# Side-chain replacements in a minibinder against an ImmA/IrrE family metallo-endopeptidase

Target, the metallo-endopeptidase from *Clostridium paraputrificum*: MKRIYELVQQLVKDYNTNDPFILCEELNITYIICNLHPDIHGIYQRASRYSLIFINRELSTEDKYKVCSHELGHALLHADINNYFLMKSNSSHNTSYENDAEEFSKILLQYNHSQS

Starting binder, a helical minibinder of 76 residues: SKIKAPPPEFLEEVKKISPEAFEFLEEAAEEVEENAKDSKKAWAIFGDFFDRTSGLLSLETIIRLIAGIVKQFLGN

Folding the sequences together gives this model.
Amino acid sequence: MKRIYELVQQLVKDYNTNDPFILCEELNITYIICNLHPDIHGIYQRASRYSLIFINRELSTEDKYKVCSHELGHALLHADINNYFLMKSNSSHNTSYENDAEEFSKILLQYNHSQS
Amino acid sequence: SKIKAPPPEFLEEVKKISPEAFEFLEEAAEEVEENAKDSKKAWAIFGDFFDRTSGLLSLETIIRLIAGIVKQFLGN
Repeated sequence: MKRIYELVQQLVKDYNTNDPFILCEELNITYIICNLHPDIHGIYQRASRYSLIFINRELSTEDKYKVCSHELGHALLHADINNYFLMKSNSSHNTSYENDAEEFSKILLQYNHSQS
Repeated sequence: SKIKAPPPEFLEEVKKISPEAFEFLEEAAEEVEENAKDSKKAWAIFGDFFDRTSGLLSLETIIRLIAGIVKQFLGN
């Protein structure tokens, strides 16, 4: 919780943005907008030293931002632990890893509103 | 010289499953190599590859193939 909050603060300070797509570009994280099954919103995959983020093309712009920031959370918090995460439309976040990514996303996207 | 990561035996397996998907893979790798300094173009190429092969290959296979292209042409 507090560690994730501090990570977001540092990112926004370092790159002067909370836009997850710009952050991916600055951090050399590849994101790919593509056709996925309607039940799959996003996928995170680590390839050696690079992180890949797949985003469902059919999502609204706002939902694309949510997925991008969620998968960016995996790239930054879980890079050395798990090489693959799948974000589904109605999945419950039953693991600490998915809870971390969701908390990262919420803090990042609301940064200019809450500063928390 | 075209596509070397993933392992050669994995690429042969993809070619056996779908020669059409393998042709799309070669095309995508070539286009990424030609546009290696423009990451936004690479992202679009991967999206098109994903869309073209989603009915031909499993999701996991497509992701591994894209990861291989990234490693080969966009990583050092």

The site lay mostly on the target's strands, which presented nonpolar side chains such as I32, C34, I43, L52 and F54 alongside Y31, Q45, Y50 and Y84. A target helix contributed E25, and loops added N28, N35, L36, R49 and R57.

All structures and effects described here were computed, not measured by experiment. Each variant was made from, and compared with, the best design so far, called the reference. The first reference was the starting binder, which could not be placed reliably on the target.

## 1. D51→N/I63→Y

The D51→N/I63→Y replacements were predicted to reduce affinity for the target. They removed a charge from binder helix 3 and added an aromatic ring to helix 4. Neither design had a dependable pose, so contacts could not explain the decline.

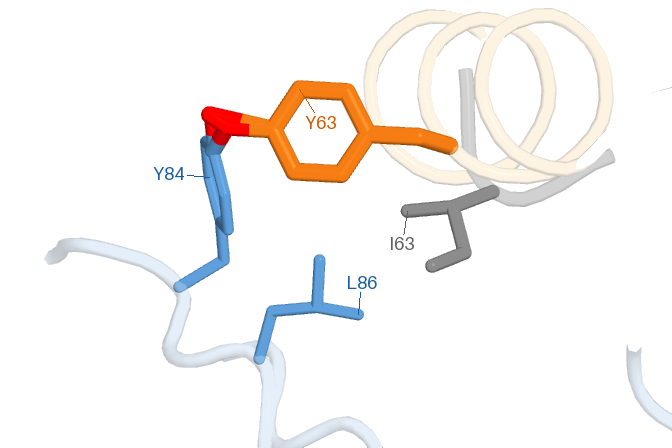
I63→Y near target Y84 and L86, with the old binder laid onto the new pose, the old side chain gray, the new one orange and target residues blue. Dashes in these pictures mark polar contacts in a single prediction; the text counts only contacts that most of the models share.

## 2. F50→S

The prediction for F50→S was a setback. A large aromatic side chain on binder helix 3 gave way to a small polar one. Losing nonpolar surface may have mattered, although the binding geometry remained uncertain.

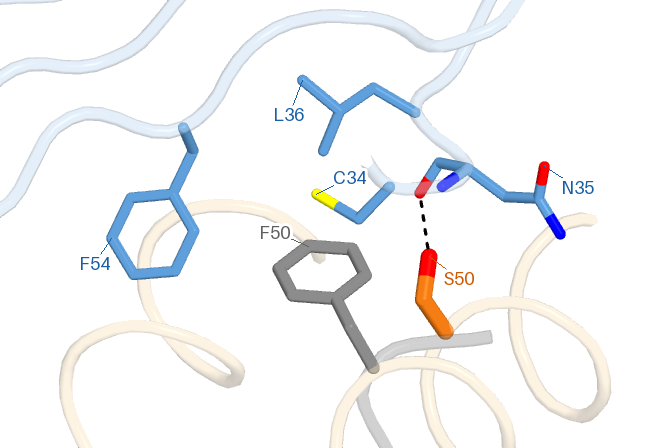
F50→S with target C34, N35, L36 and F54.

## 3. K40→N/A67→G

Modeling suggested that K40→N/A67→G loosened binding relative to the reference. Binder helix 3 lost a positive charge, and helix 4 gained a glycine, which tends to destabilize helices. No trustworthy pose emerged, and the two effects could not be separated.

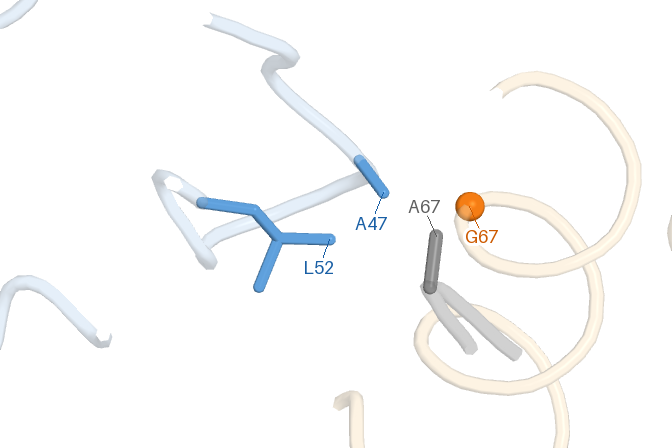
A67→G with target A47 and L52.

## 4. I63→Q/L74→H

What I63→Q/L74→H did, basically, was reduce predicted binding. Both replacements made hydrophobic positions on binder helix 4 more polar. With the binder's placement still unresolved, no particular contact could be blamed.

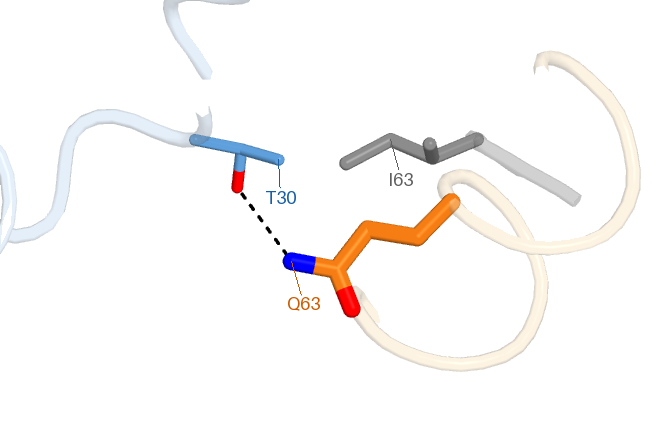
I63→Q near target T30, with the old binder laid onto the new pose.

## 5. D51→A/V70→L

D51→A/V70→L was a probable impairment to modeled binding. It removed a carboxylate from binder helix 3 and enlarged a nonpolar side chain on helix 4. The complex was again too uncertain to interpret, and the starting binder remained the reference.

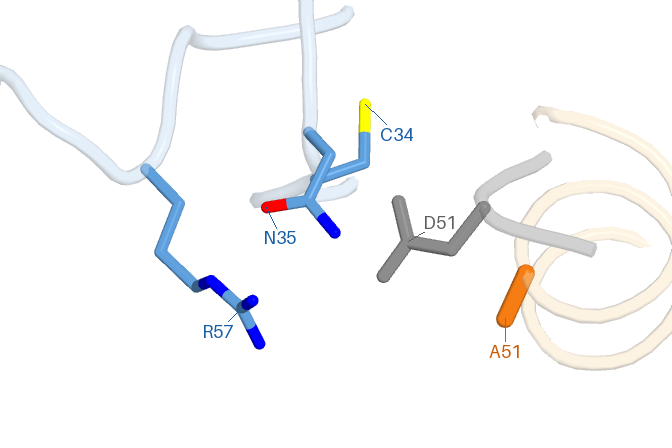
D51→A with target C34, N35 and R57.

## 6. W43→R

Following W43→R, the complex was predicted to be far more stable. The binder now took a well-defined pose, in which R43 on helix 3 formed a salt bridge with target E25 and both hydrogen-bonded to and lay against target Y31.

Arginine probably suited this spot because its long chain ends in a flat, positively charged group that can donate hydrogen bonds. Tryptophan offers a broad surface but no charge to pair with a glutamate. This variant became the reference.

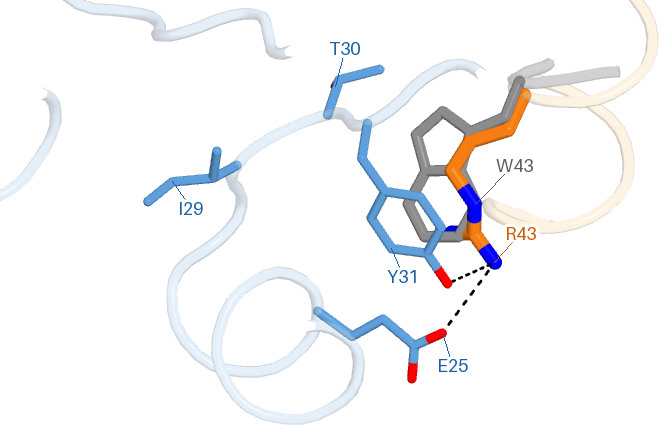
W43→R with target E25, I29, T30 and Y31.

## 7. G47→L/L59→M

The G47→L/L59→M replacements were predicted to reduce affinity sharply. Binder G47 on helix 3 had only grazed target I32, I33 and R57, whereas leucine pressed against C34 and R57. On helix 4, M59 kept the old contact with target I43 and added L36, H37 and I40.

Meanwhile, binder F50 lost target F54, and binder D51 lost its hydrogen bonds to target N35. Added bulk may have displaced helix 3, creating new contacts at the expense of more useful ones.

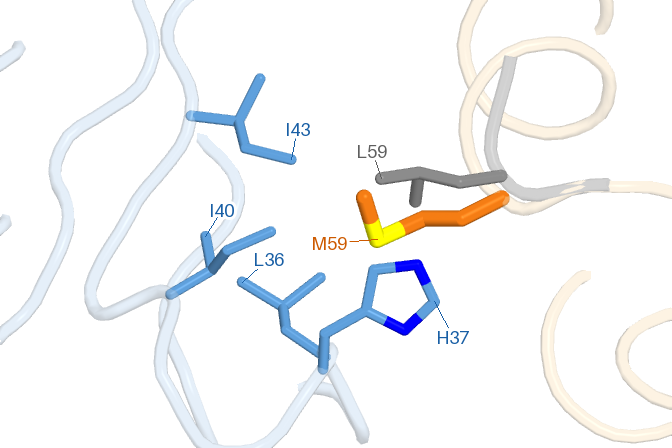
L59→M with target L36, H37, I40 and I43.

## 8. A67→L

For A67→L, the computed result was a large setback. Alanine on binder helix 4 had brushed target A47 and L52, while leucine sat against target Q45 and L52. Binder R43 gained packing with target E25, but the backbone of binder N76 lost a hydrogen bond to target Y50. These distant changes suggested that the binder had shifted to accommodate the leucine.

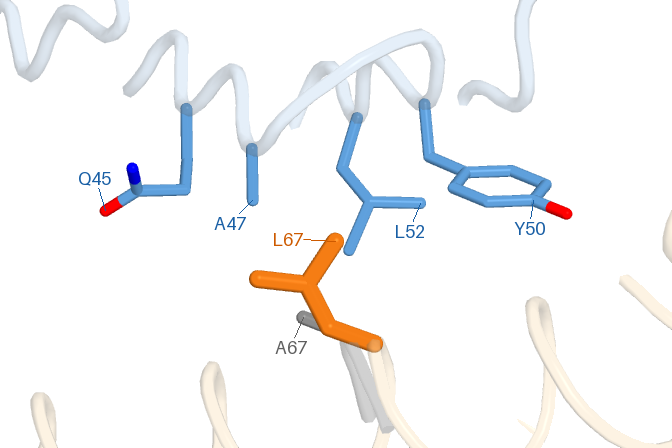
A67→L with target Q45, A47, Y50 and L52.

## 9. F24→L/S39→K

The modeled complex suggested that F24→L/S39→K tightened binding. Binder S39 on helix 3 had made no lasting contact, but the longer lysine reached target N28 and formed a hydrogen bond. Position 24 on helix 2 had no consistent target partner before or after, and binder N76 lost its backbone hydrogen bond to target Y50.

The lysine's reach was a plausible explanation, though an indirect contribution from L24 could not be excluded. Both replacements entered the reference.

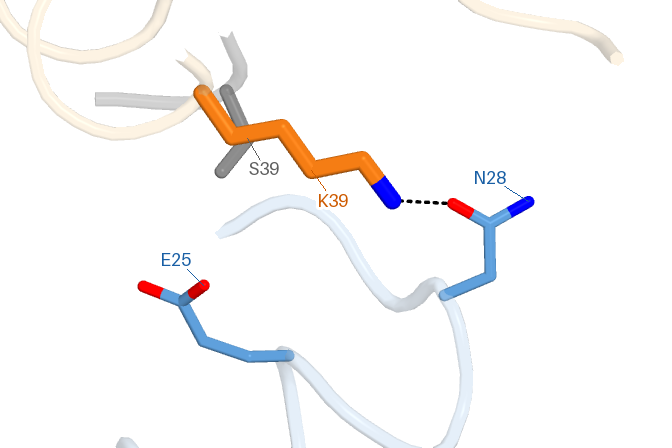
S39→K with target E25 and N28.

## 10. F50→L/K71→M

In essence, F50→L/K71→M greatly reduced predicted binding. Binder F50 had rested against target C34, L36 and F54, and the smaller leucine no longer reached L36. On helix 4, M71 kept the lysine's contact with target Y50 and added S48. Poorer coverage of the nonpolar patch may have been responsible, but the lysine's charge was lost at the same time.

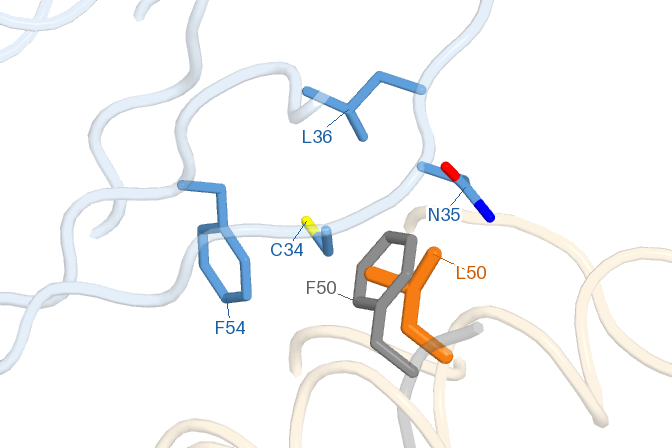
F50→L with target C34, N35, L36 and F54.

## 11. I63→W

I63→W was a probable impairment in the model, and a large one. Both side chains reached from binder helix 4 to target Q45 and F54, so the contacts alone did not explain it. The rigid, bulky indole may have fitted poorly in a space that accepted isoleucine.

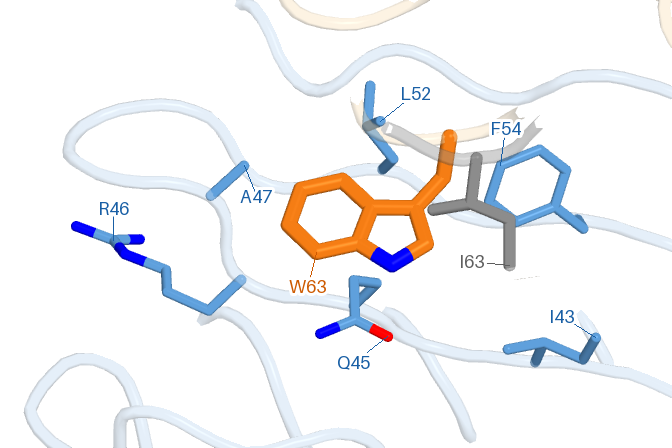
I63→W with target I43, Q45, R46, A47, L52 and F54.

## 12. D48→E/D51→S

After D48→E/D51→S, the computed complex was much less stable. Binder position 48 only skimmed target R57 in either form. Binder D51, also on helix 3, had packed against target C34 and N35, hydrogen-bonded to both the backbone and side chain of N35, and formed a salt bridge with R57.

Serine still touched target N35 and hydrogen-bonded to it and R57, but gave up the backbone bond, the salt bridge and the C34 contact. Those losses likely outweighed a new contact between binder F50 and target N35.

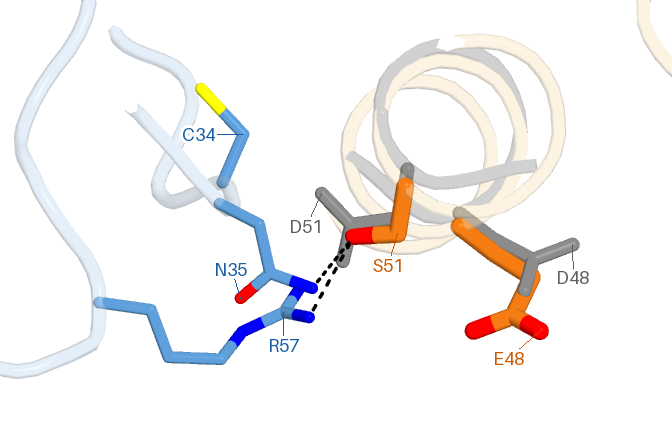
D51→S and D48→E with target C34, N35 and R57.

## 13. R43→E/F50→I

The R43→E/F50→I replacements were predicted to lower affinity greatly, and the binder could no longer be positioned reliably. Glutamate put a negative charge where arginine had paired with target E25, while isoleucine removed the ring that had covered target C34, L36 and F54. Charge repulsion and poorer packing could both have contributed.

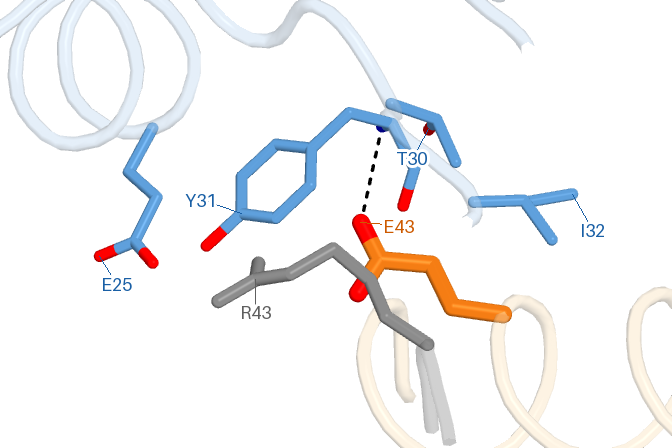
R43→E with target E25, T30, Y31 and I32.

## 14. K39→L/R43→K

K39→L/R43→K amounted to a major predicted setback. Binder L39 could not make the hydrogen bond to target N28. Binder K43 lay against target T30 and Y31 but lacked arginine's salt bridge to E25 and hydrogen bond to Y31. Binder I66 also traded target I32 for F54.

Keeping a positive charge at position 43 thus did not preserve its polar contacts, perhaps because lysine has less reach and fewer hydrogen-bond donors. How the cost divided between the replacements was unknown.

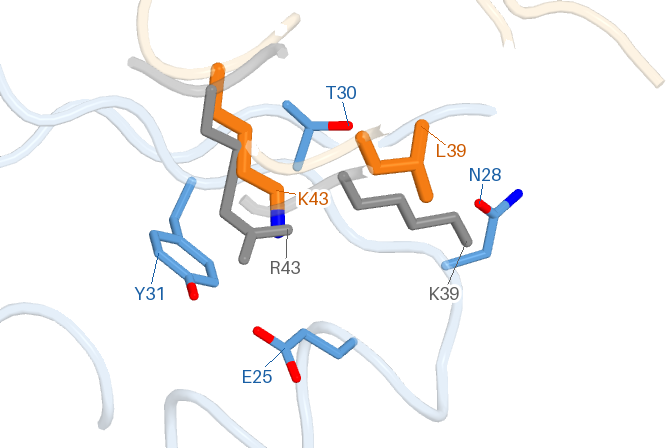
R43→K and K39→L with target E25, N28, T30 and Y31.

## 15. F50→I

The model suggested that F50→I alone loosened binding greatly. Isoleucine retained target C34 and F54 but lost L36, as leucine had in variant 10, and binder I66 lost its contact with target I32. Hydrophobicity by itself appeared insufficient at binder position 50, where the broad phenyl ring spanned a patch that smaller aliphatic side chains did not.

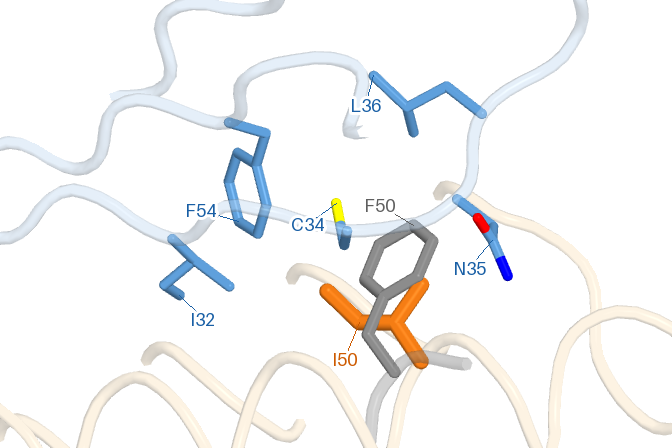
F50→I with target I32, C34, N35, L36 and F54.

## 16. P6→F/D51→N

What P6→F/D51→N did was cut predicted binding steeply. Binder position 6, in a loop, had no persistent target contact in either form. Binder N51 kept its packing on target N35 and the bond to that residue's backbone, but lost the side-chain hydrogen bond, the C34 contact and the R57 salt bridge. Since asparagine resembles aspartate in shape, the missing carboxylate was the likelier cause.

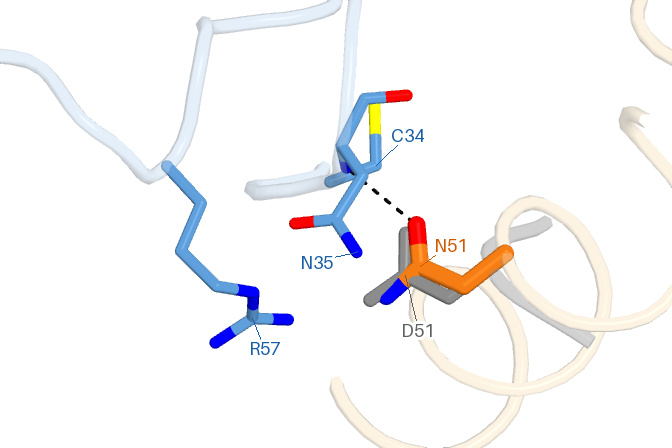
D51→N with target C34, N35 and R57.

## 17. P6→L/G47→S

P6→L/G47→S was a probable wash for computed binding. Binder position 6 again found no stable partner. Binder G47 had lightly touched target I32, I33, C34 and R57, and serine made a hydrogen bond to the backbone of target I33. A small side chain seemed to fit, though its new bond may only have repaid the cost of shedding water. The reference was unchanged.

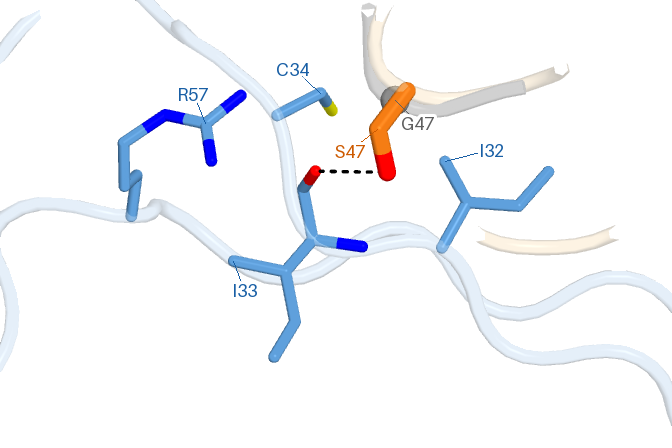
G47→S with target I32, I33, C34 and R57.

## 18. G47→Y/G75→M

Following G47→Y/G75→M, the modeled complex was far less stable and had no dependable geometry. Binder G75, in the terminal loop, had only brushed target Y50, while binder G47 had faced the target strand carrying I32 to C34. Crowding by tyrosine was a reasonable inference, consistent with the setback involving leucine at that position and the tolerance of serine.

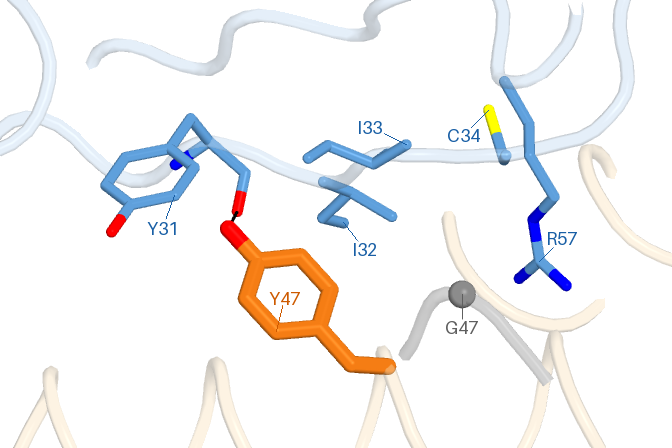
G47→Y with target Y31, I32, I33, C34 and R57.

## 19. F46→L/I63→M

The F46→L/I63→M replacements were predicted to enhance affinity. On binder helix 3, L46 preserved the contact with target I32. On helix 4, M63 kept target Q45 and F54 and extended to I43 and Y84. Binder R43 also gained target T30, and binder I66 gained target F54.

Flexible, unbranched methionine may have followed this surface better than isoleucine or tryptophan, although its effect was not separated from that of L46. Both replacements were kept.

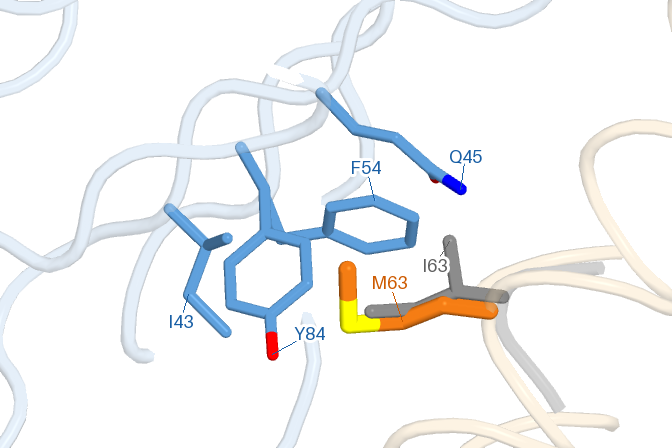
I63→M with target I43, Q45, F54 and Y84.

## What this target wants from a binder

Variant 19 was the best overall. It carried F24→L/S39→K/W43→R/F46→L/I63→M, had a confidently modeled interface and was predicted to bind far better than the starting binder.

Final binder: SKIKAPPPEFLEEVKKISPEAFELLEEAAEEVEENAKDKKKARAILGDFFDRTSGLLSLETIMRLIAGIVKQFLGN

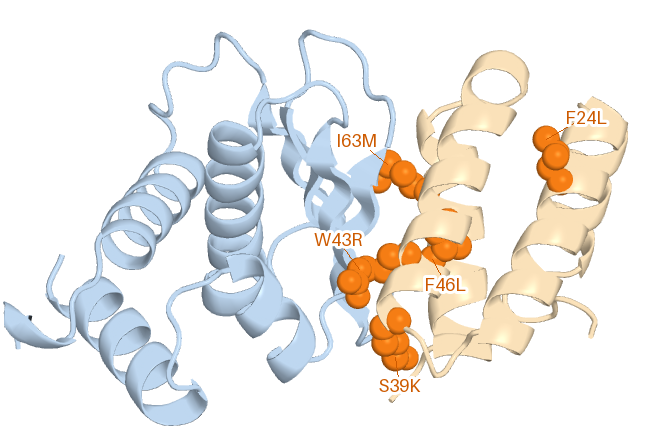
The final complex, with the target pale blue, the binder pale orange and side chains that differ from the start as orange spheres.

The predictions favored an interface carried by binder helices 3 and 4, with two charged anchors. Arginine at binder position 43 engaged target E25 and Y31, and was the only replacement to give a large gain alone. Aspartate at position 51 engaged target N35 and R57. Lysine at position 39 may have helped by reaching target N28.

For packing, the predictions favored phenylalanine at binder position 50, over target C34, L36 and F54, and methionine at position 63 in combination with leucine at 46. Binder L59, I66, V70 and K71 completed the surface against target I43, I32, F54, L52 and Y50.

The models argued for keeping binder positions 47 and 67 small and avoiding tryptophan at 63. They also disfavored variants with seemingly conservative replacements at the key positions: lysine at 43, leucine or isoleucine at 50, and asparagine at 51. Extra contacts were not predicted to pay when they came at the expense of those three residues' interactions.